The target was a secreted protein, represented here by a sequence that may cover only one of its domains. Its binding site combined strands and loops and was rich in hydrophobic side chains. The binder was a 65-residue helical minibinder.

Target sequence: MRHIAPITHGIHAGHSTRRTRSTRVTRIVGIATLVVAAAFTGTGTALAQGSGASAAEQKVDGVMVVAGNSCSWTNASTSAAAPDALTVDRTTINAPGGNLACGGGIAATLNNNPAFTFDDAAGTARTDLIDITGRQSFISCRYKATNIVWDRDGVSRKYINRAFTAAKTSGSFLCPGSVTTPAGDASMLFR

Starting binder: DYEFFYKMTKDPRLKRAFEELLELRKEFKERGFSEEEMRSKYRQFKERYKLEDATYEEFKRFLTN

Co-folded model of the target and the binder:
Amino acid sequence: MRHIAPITHGIHAGHSTRRTRSTRVTRIVGIATLVVAAAFTGTGTALAQGSGASAAEQKVDGVMVVAGNSCSWTNASTSAAAPDALTVDRTTINAPGGNLACGGGIAATLNNNPAFTFDDAAGTARTDLIDITGRQSFISCRYKATNIVWDRDGVSRKYINRAFTAAKTSGSFLCPGSVTTPAGDASMLFR
Amino acid sequence: DYEFFYKMTKDPRLKRAFEELLELRKEFKERGFSEEEMRSKYRQFKERYKLEDATYEEFKRFLTN
């Protein structure tokens, strides 16, 4: 029910339909498509009984908004189910084995298999390292962020980032030396 | 275009460098530069913005793209 404000500026083609969102509609077009269907039912069905379904899939979906552009992927493989410690297989995120896509003519490539740990008592998750390359046109920039903290969204396996900063490790002189992702600009759903 | 990286940077010096690159590209497309002028523009640009990581090849590629 929360399509009130047009959400995605670069992709906003007009007011053709109503869209919905309880946490800010800015959880964006790519993720909004996937998340809307799952997230709205997930809370109502987030009873303990959902455990078996999530464990059987061992998948993660994600979205990140950077400078008004969204990047997203679906159905990346994990080595275990949350809340067990796990790694994400980057070959199931990156093309050709995965579907990571960004708007704005941006191509992104994940350079490592991130490890996640979960603390259900604290309602948090932690990622050891995200090493990622972003490209637009001939400009390529590589960034590294360590010890990223996420907040669990209720009793779901959706996690929303706390603010973090990635440092440039290589790339064009036009690349900013660091990039900060504000809290709430990225999320992941472990299934 | 290169708007994504321009919007990402919080460094005012890098933003001004980007803006000057766009102006230089407009000038290049209007009249062209000899190789000698291109290298002179690059040296002035690198010194003005103190861009230790800048290379001539990237500068030239930006202007000629």

At the outset, the binder's first helix lay against target Val66, Ala67, Ile106, Arg135, Gln136, Ile139, Cys141, Pro176 and Val179. The rest of the binder met mainly the loop residues Ser137, Phe138, Ser172, Phe173 and Leu174.

All structures and binding outcomes described here were computed, and none was measured. A script chose each mutation and applied it to the incumbent, the best design so far, against which the mutant was then judged.

The first mutation, p.Lys7Arg, replaced a helix 1 lysine that only grazed target Ala67. The mutant scored level with the incumbent and was set aside. Arginine brushed Ala67 and Asn69, apparently too lightly to matter.

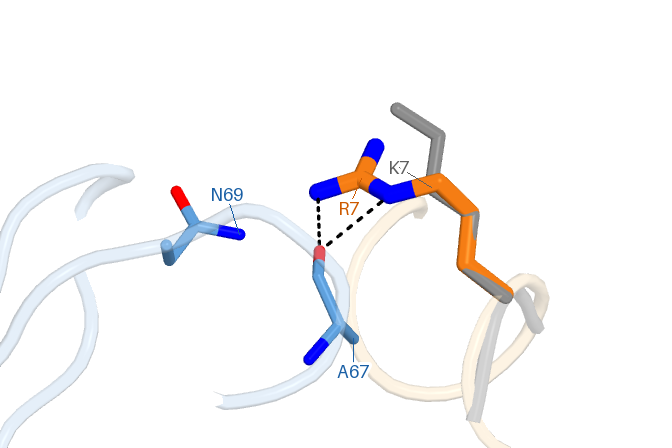
The p.Lys7Arg mutation beside target Ala67 and Asn69, with the old side chain in gray, the new one in orange and target residues in blue. Only one of the repeated predictions is pictured each time, with dashes for its possible hydrogen bonds; the text goes by what most predictions agree on, which may be fewer bonds.

Next door, p.Met8Leu changed a methionine that rested on target Val66, Pro176 and Val179. This mutant scored above the incumbent and took its place. Leucine kept Pro176 and Val179 and traded Val66 for Ala67. Being branched and less flexible, it may have settled into this hydrophobic patch at a lower cost.

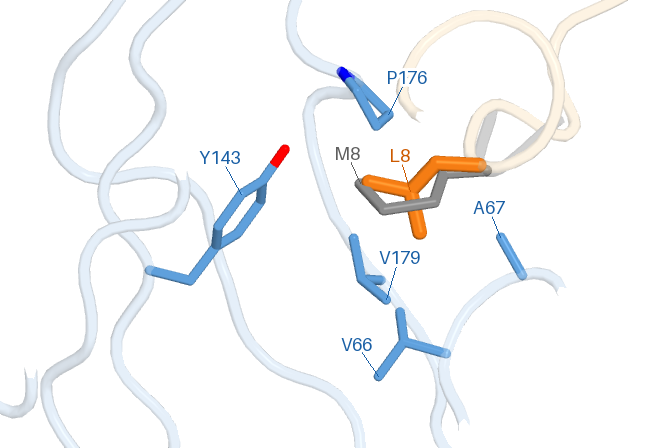
The p.Met8Leu mutation among target Val66, Ala67, Tyr143, Pro176 and Val179.

In helix 4, p.Glu58Leu removed a glutamate that hydrogen-bonded to target Ser172 and lay against both Ser172 and Phe173. The result scored far below the incumbent. No reliable binding pose emerged, so the new contacts were unknown, but leucine has no polar group with which to replace that bond.

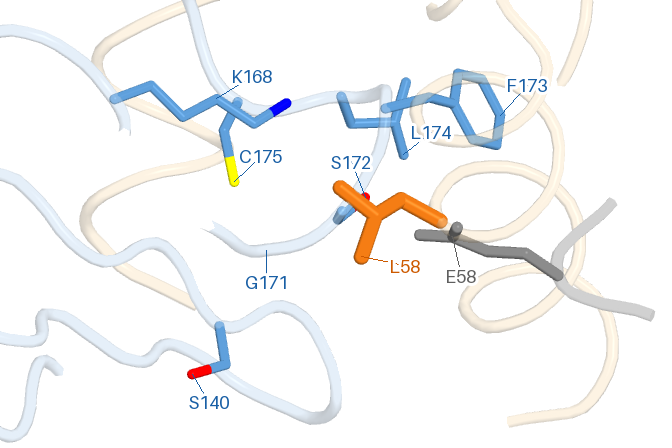
The p.Glu58Leu mutant laid onto the earlier design's pose, near target Lys168, Ser172, Phe173 and Leu174.

With p.Glu58Pro, the same glutamate on Ser172 and Phe173 became proline. It scored below the incumbent. Proline only skimmed target Phe138 and Phe173. Binder Asp53 gained a contact with Phe173, but Tyr2 left Ser137 and Asn65 left Phe138. The missing Ser172 bond was again a likely cause, though the contacts did not explain why proline cost less than leucine.

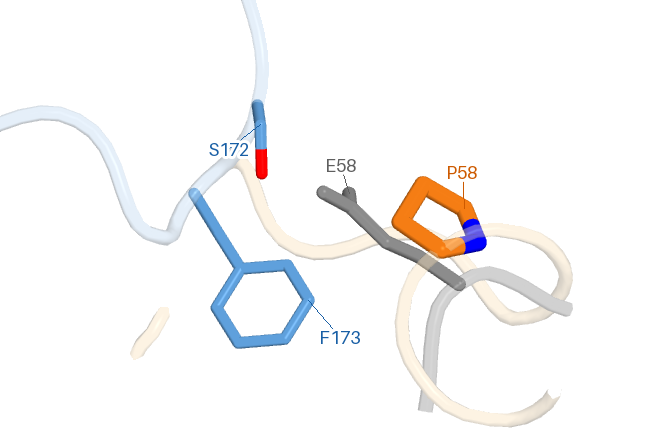
The p.Glu58Pro mutation beside target Ser172 and Phe173.

At the N-terminus, p.Asp1Asn neutralized a side chain at the fringe of target Gln136 and Ser137. The mutant scored about even with the incumbent, which stayed. Asparagine sat just as loosely, and binder Tyr2 lost a hydrogen bond to Ser137. Neither that bond nor the charge seemed to contribute much.

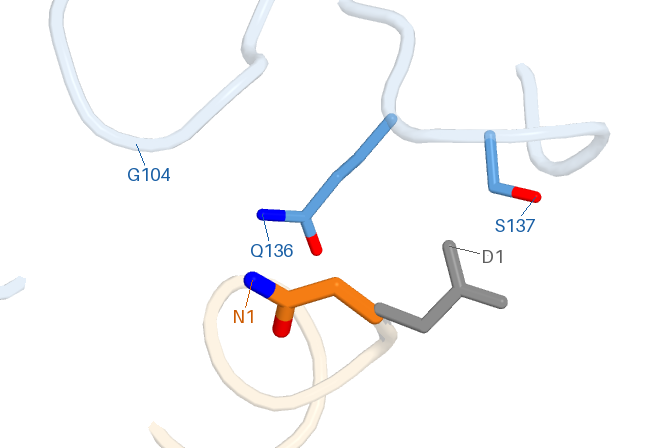
The p.Asp1Asn mutation near target Gly104, Gln136 and Ser137.

The p.Phe4Tyr mutation added a hydroxyl to a helix 1 ring that sat on target Val66, Ala67 and Ile106, while its backbone bonded to Gln136. This design scored far below the incumbent. Tyrosine kept all those contacts and also reached Asn69, so lost contacts were not the explanation. The hydroxyl may have been crowded, or stripped of water without finding a partner.

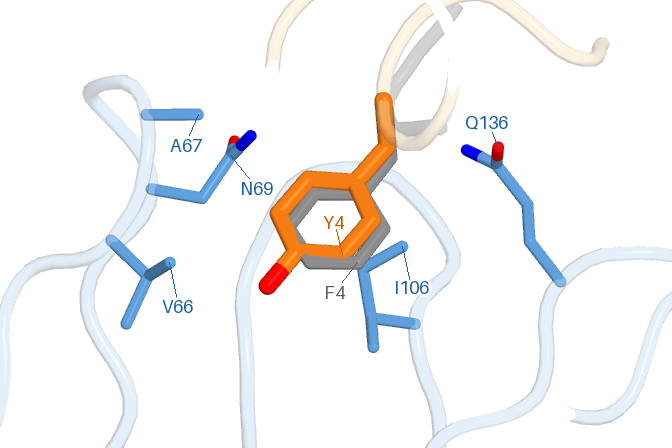
The p.Phe4Tyr mutation among target Val66, Ala67, Asn69, Ile106 and Gln136.

Then p.Lys7Arg came up again, now alongside Leu8, with the lysine still only grazing target Ala67. It scored above the incumbent and was carried forward. This time arginine hydrogen-bonded to Asn69 and to the backbone of Ala67, a job suited to the several donors of its guanidinium group. Leu8 may have seated the helix so that these bonds could form, which suggested that a mutation's value can depend on its neighbours.

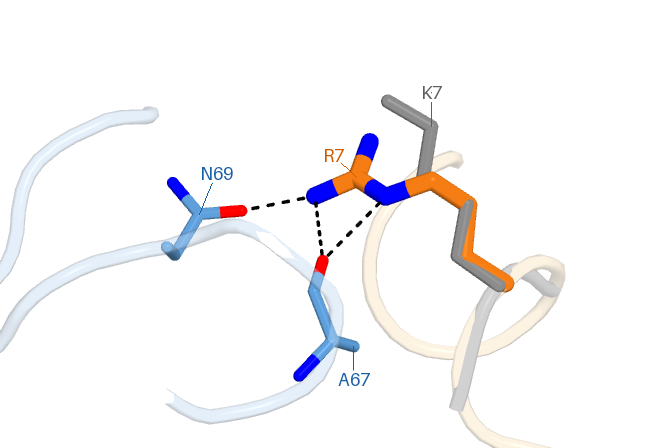
The p.Lys7Arg mutation next to target Ala67 and Asn69.

In p.Phe5Leu, leucine replaced a helix 1 ring that spanned target Arg135, Gln136, Ile139 and Cys141. The mutant scored below the incumbent. Leucine reached only Ile139. Binder Tyr2 also lost Phe138, Phe4 its backbone bond to Gln136, and Arg7 its bond to Asn69. The broad ring had probably helped to position the whole helix.

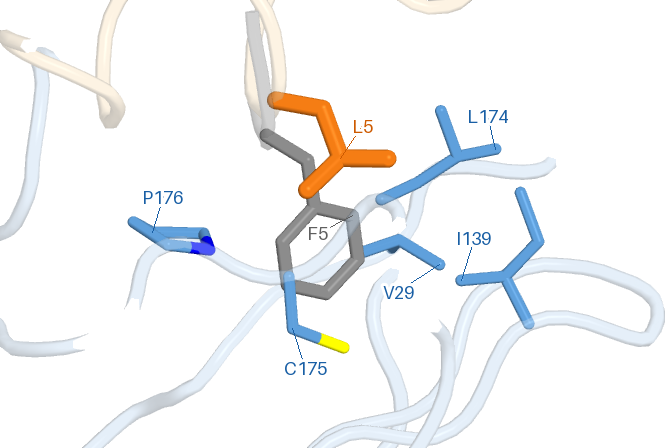
The p.Phe5Leu mutation near target Ile139, Leu174, Cys175 and Pro176, with the old binder laid onto the new pose.

The p.Glu58Gln mutation put an amide in place of the carboxylate that bonded to target Ser172, on a side chain also touching Phe173. It scored far below the incumbent. Glutamine stayed on Phe173 but made no bond to Ser172, and binder Arg7 lost its bond to Asn69. Since the two residues are nearly the same shape, the position appeared to need the charged, stronger hydrogen-bond acceptor.

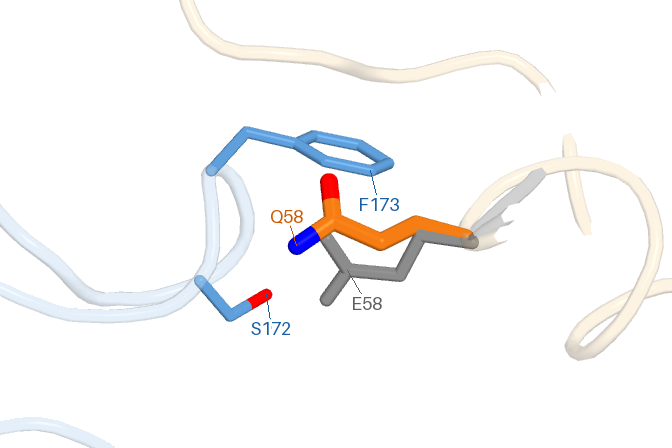
The p.Glu58Gln mutation beside target Ser172 and Phe173, with the old binder laid onto the new pose.

In the N-terminal loop, p.Tyr2Asn shortened a residue that hydrogen-bonded to target Ser137 and lay across Ser137, Phe138 and Ile139. Mutant and incumbent scored about the same, and Tyr2 was retained. Asparagine touched only Ile139, so the ring's other contacts seemed dispensable in this design.

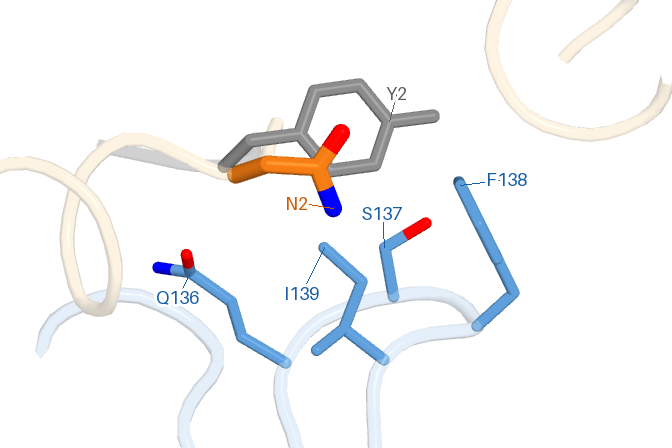
The p.Tyr2Asn mutation by target Gln136, Ser137, Phe138 and Ile139.

With p.Arg7Ser, serine took over from the arginine bonded to target Asn69 and the Ala67 backbone. The design scored far below the incumbent. Serine made only a faint contact with Ala67, and binder Tyr2 no longer rested on Ser137. Although polar, serine was presumably too short to reach either of arginine's partners with a bond.

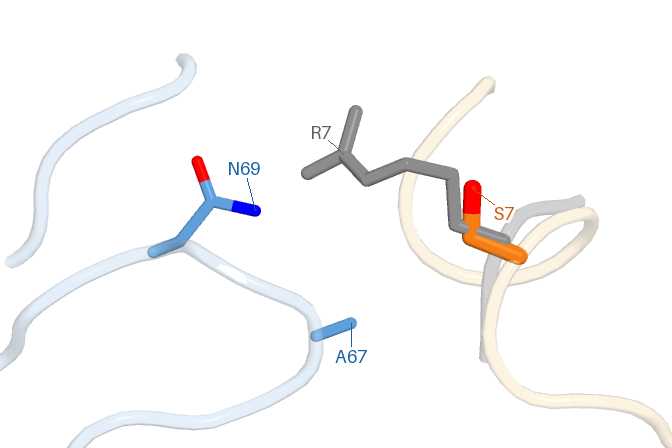
The p.Arg7Ser mutation facing target Ala67 and Asn69.

The p.Phe5Ile mutation exchanged the ring on target Arg135, Gln136, Ile139 and Cys141 for a beta-branched side chain. This one scored below the incumbent. Isoleucine kept Ile139 and picked up Leu174 but left the other three. As with leucine, hydrophobicity alone seemed a poor substitute for the ring's reach and flat face.

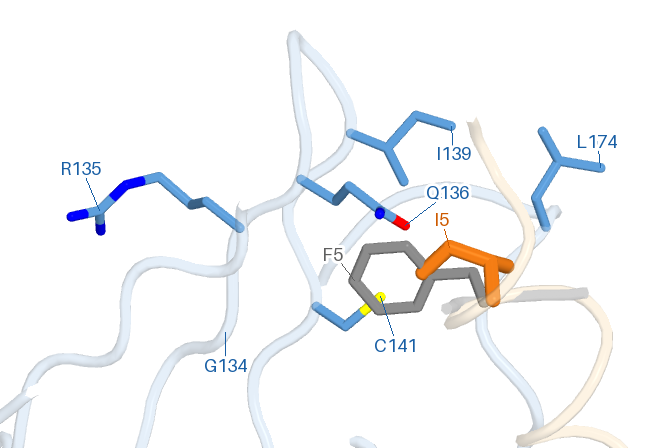
The p.Phe5Ile mutation among target Arg135, Gln136, Ile139, Cys141 and Leu174.

In p.Arg7Pro, proline replaced the arginine that bonded to target Ala67 and Asn69. The mutant scored far below the incumbent, and its pose was too uncertain to interpret. Proline cannot donate either bond, and it may also have distorted helix 1.

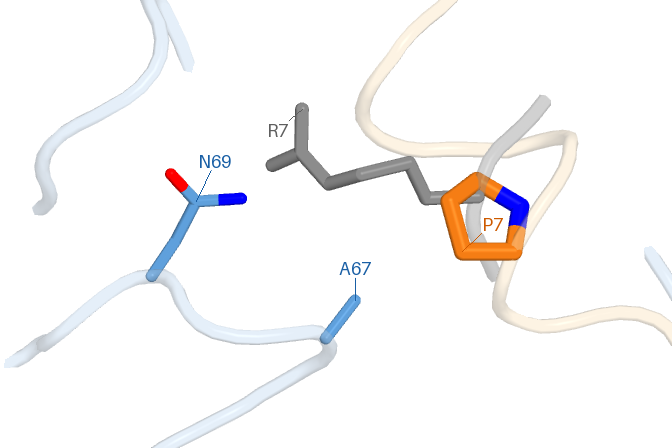
The p.Arg7Pro mutation near target Ala67 and Asn69.

In helix 2, p.Phe18Tyr added a hydroxyl to a ring that leaned on target Leu174. Scoring above the incumbent, this mutant succeeded it. Tyrosine kept the packing and added a hydrogen bond to the Leu174 backbone. Unlike the hydroxyl at position 4, this one found a partner, which probably accounted for the gain. Binder Tyr2 also shifted, giving up its packing on Ser137, Phe138 and Ile139 for a backbone bond to Gln136.

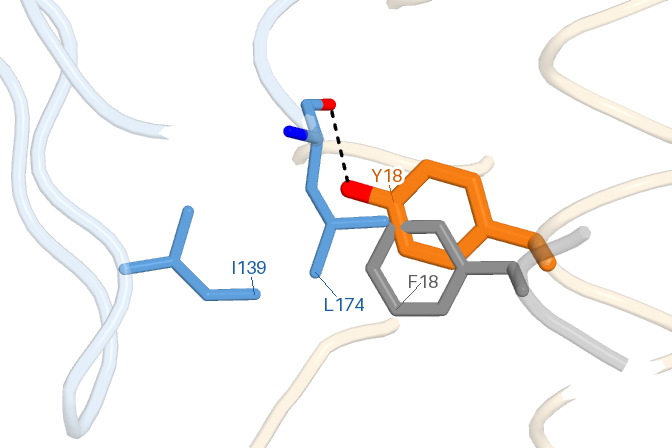
The p.Phe18Tyr mutation beside target Ile139 and Leu174.

The p.Tyr2Phe mutation took the hydroxyl from a loop residue now held by that backbone bond to target Gln136. It scored far below the incumbent. Phenylalanine lay on Ile139 without the bond, and binder Phe4 lost a contact with Asn69. A more hydrophobic ring may have drawn the loop out of place. The contacts did not fully explain so large a drop, since asparagine had been tolerated here in an earlier design.

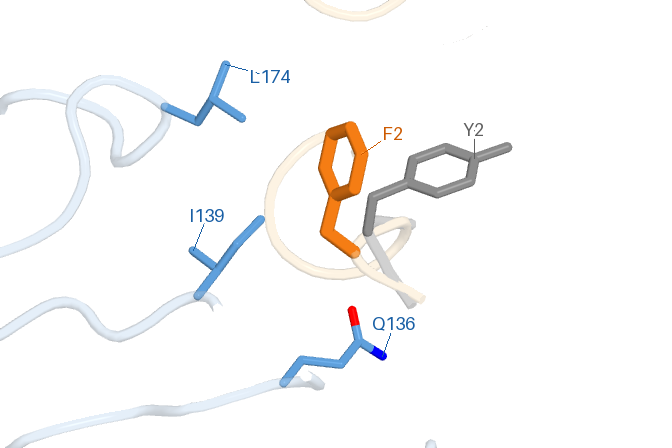
The p.Tyr2Phe mutation near target Gln136, Ile139 and Leu174.

On the Tyr18 background, p.Phe5Leu again replaced the ring covering target Arg135, Gln136, Ile139 and Cys141. The mutant scored far below the incumbent. Leucine once more touched only Ile139. Binder Tyr2, Glu3 and Phe4 all lost their backbone bonds to Gln136, while Asp1 gained one and Tyr2 returned to Ser137 and Ile139. Without the ring, the N-terminal segment had apparently slipped along the target.

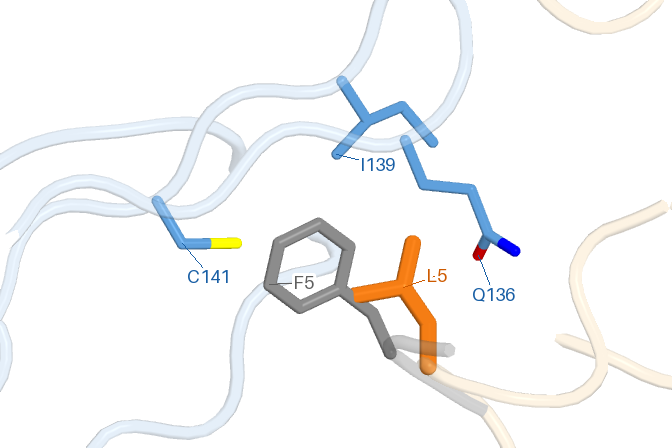
The p.Phe5Leu mutation by target Gln136, Ile139 and Cys141, with the old binder laid onto the new pose.

The best design overall carried p.Lys7Arg, p.Met8Leu and p.Phe18Tyr. It scored far above the starting binder, and its interface was predicted with confidence.

Final binder: DYEFFYRLTKDPRLKRAYEELLELRKEFKERGFSEEEMRSKYRQFKERYKLEDATYEEFKRFLTN

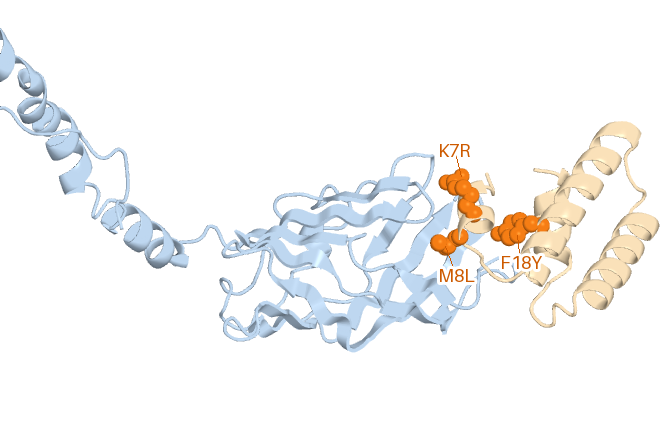
The whole final complex, with the target in pale blue, the binder in pale orange and the side chains that differ from the start as orange spheres.

Against this target, the predictions favored a hydrophobic face on helix 1: Phe4 on target Val66, Ala67 and Ile106, Phe5 across Arg135, Gln136, Ile139 and Cys141, and Leu8 on Pro176 and Val179. They also favored polar groups with specific partners: Arg7, in the presence of Leu8, for Ala67 and Asn69, Tyr18 for the Leu174 backbone, and Glu58 for Ser172. The backbone of binder residues 2 to 4 bonded to Gln136. Target Phe138, Phe173 and Leu174 were further covered by binder residues such as Leu14, Phe45 and Phe62, which were not varied.

Predicted binding suffered with a hydroxyl on the ring at position 4, an aliphatic side chain at 5, serine or proline at 7, and every replacement tried for Glu58. Position 1 tolerated asparagine, as did position 2 before Tyr18 was introduced, but phenylalanine at 2 was strongly disfavored in the final background.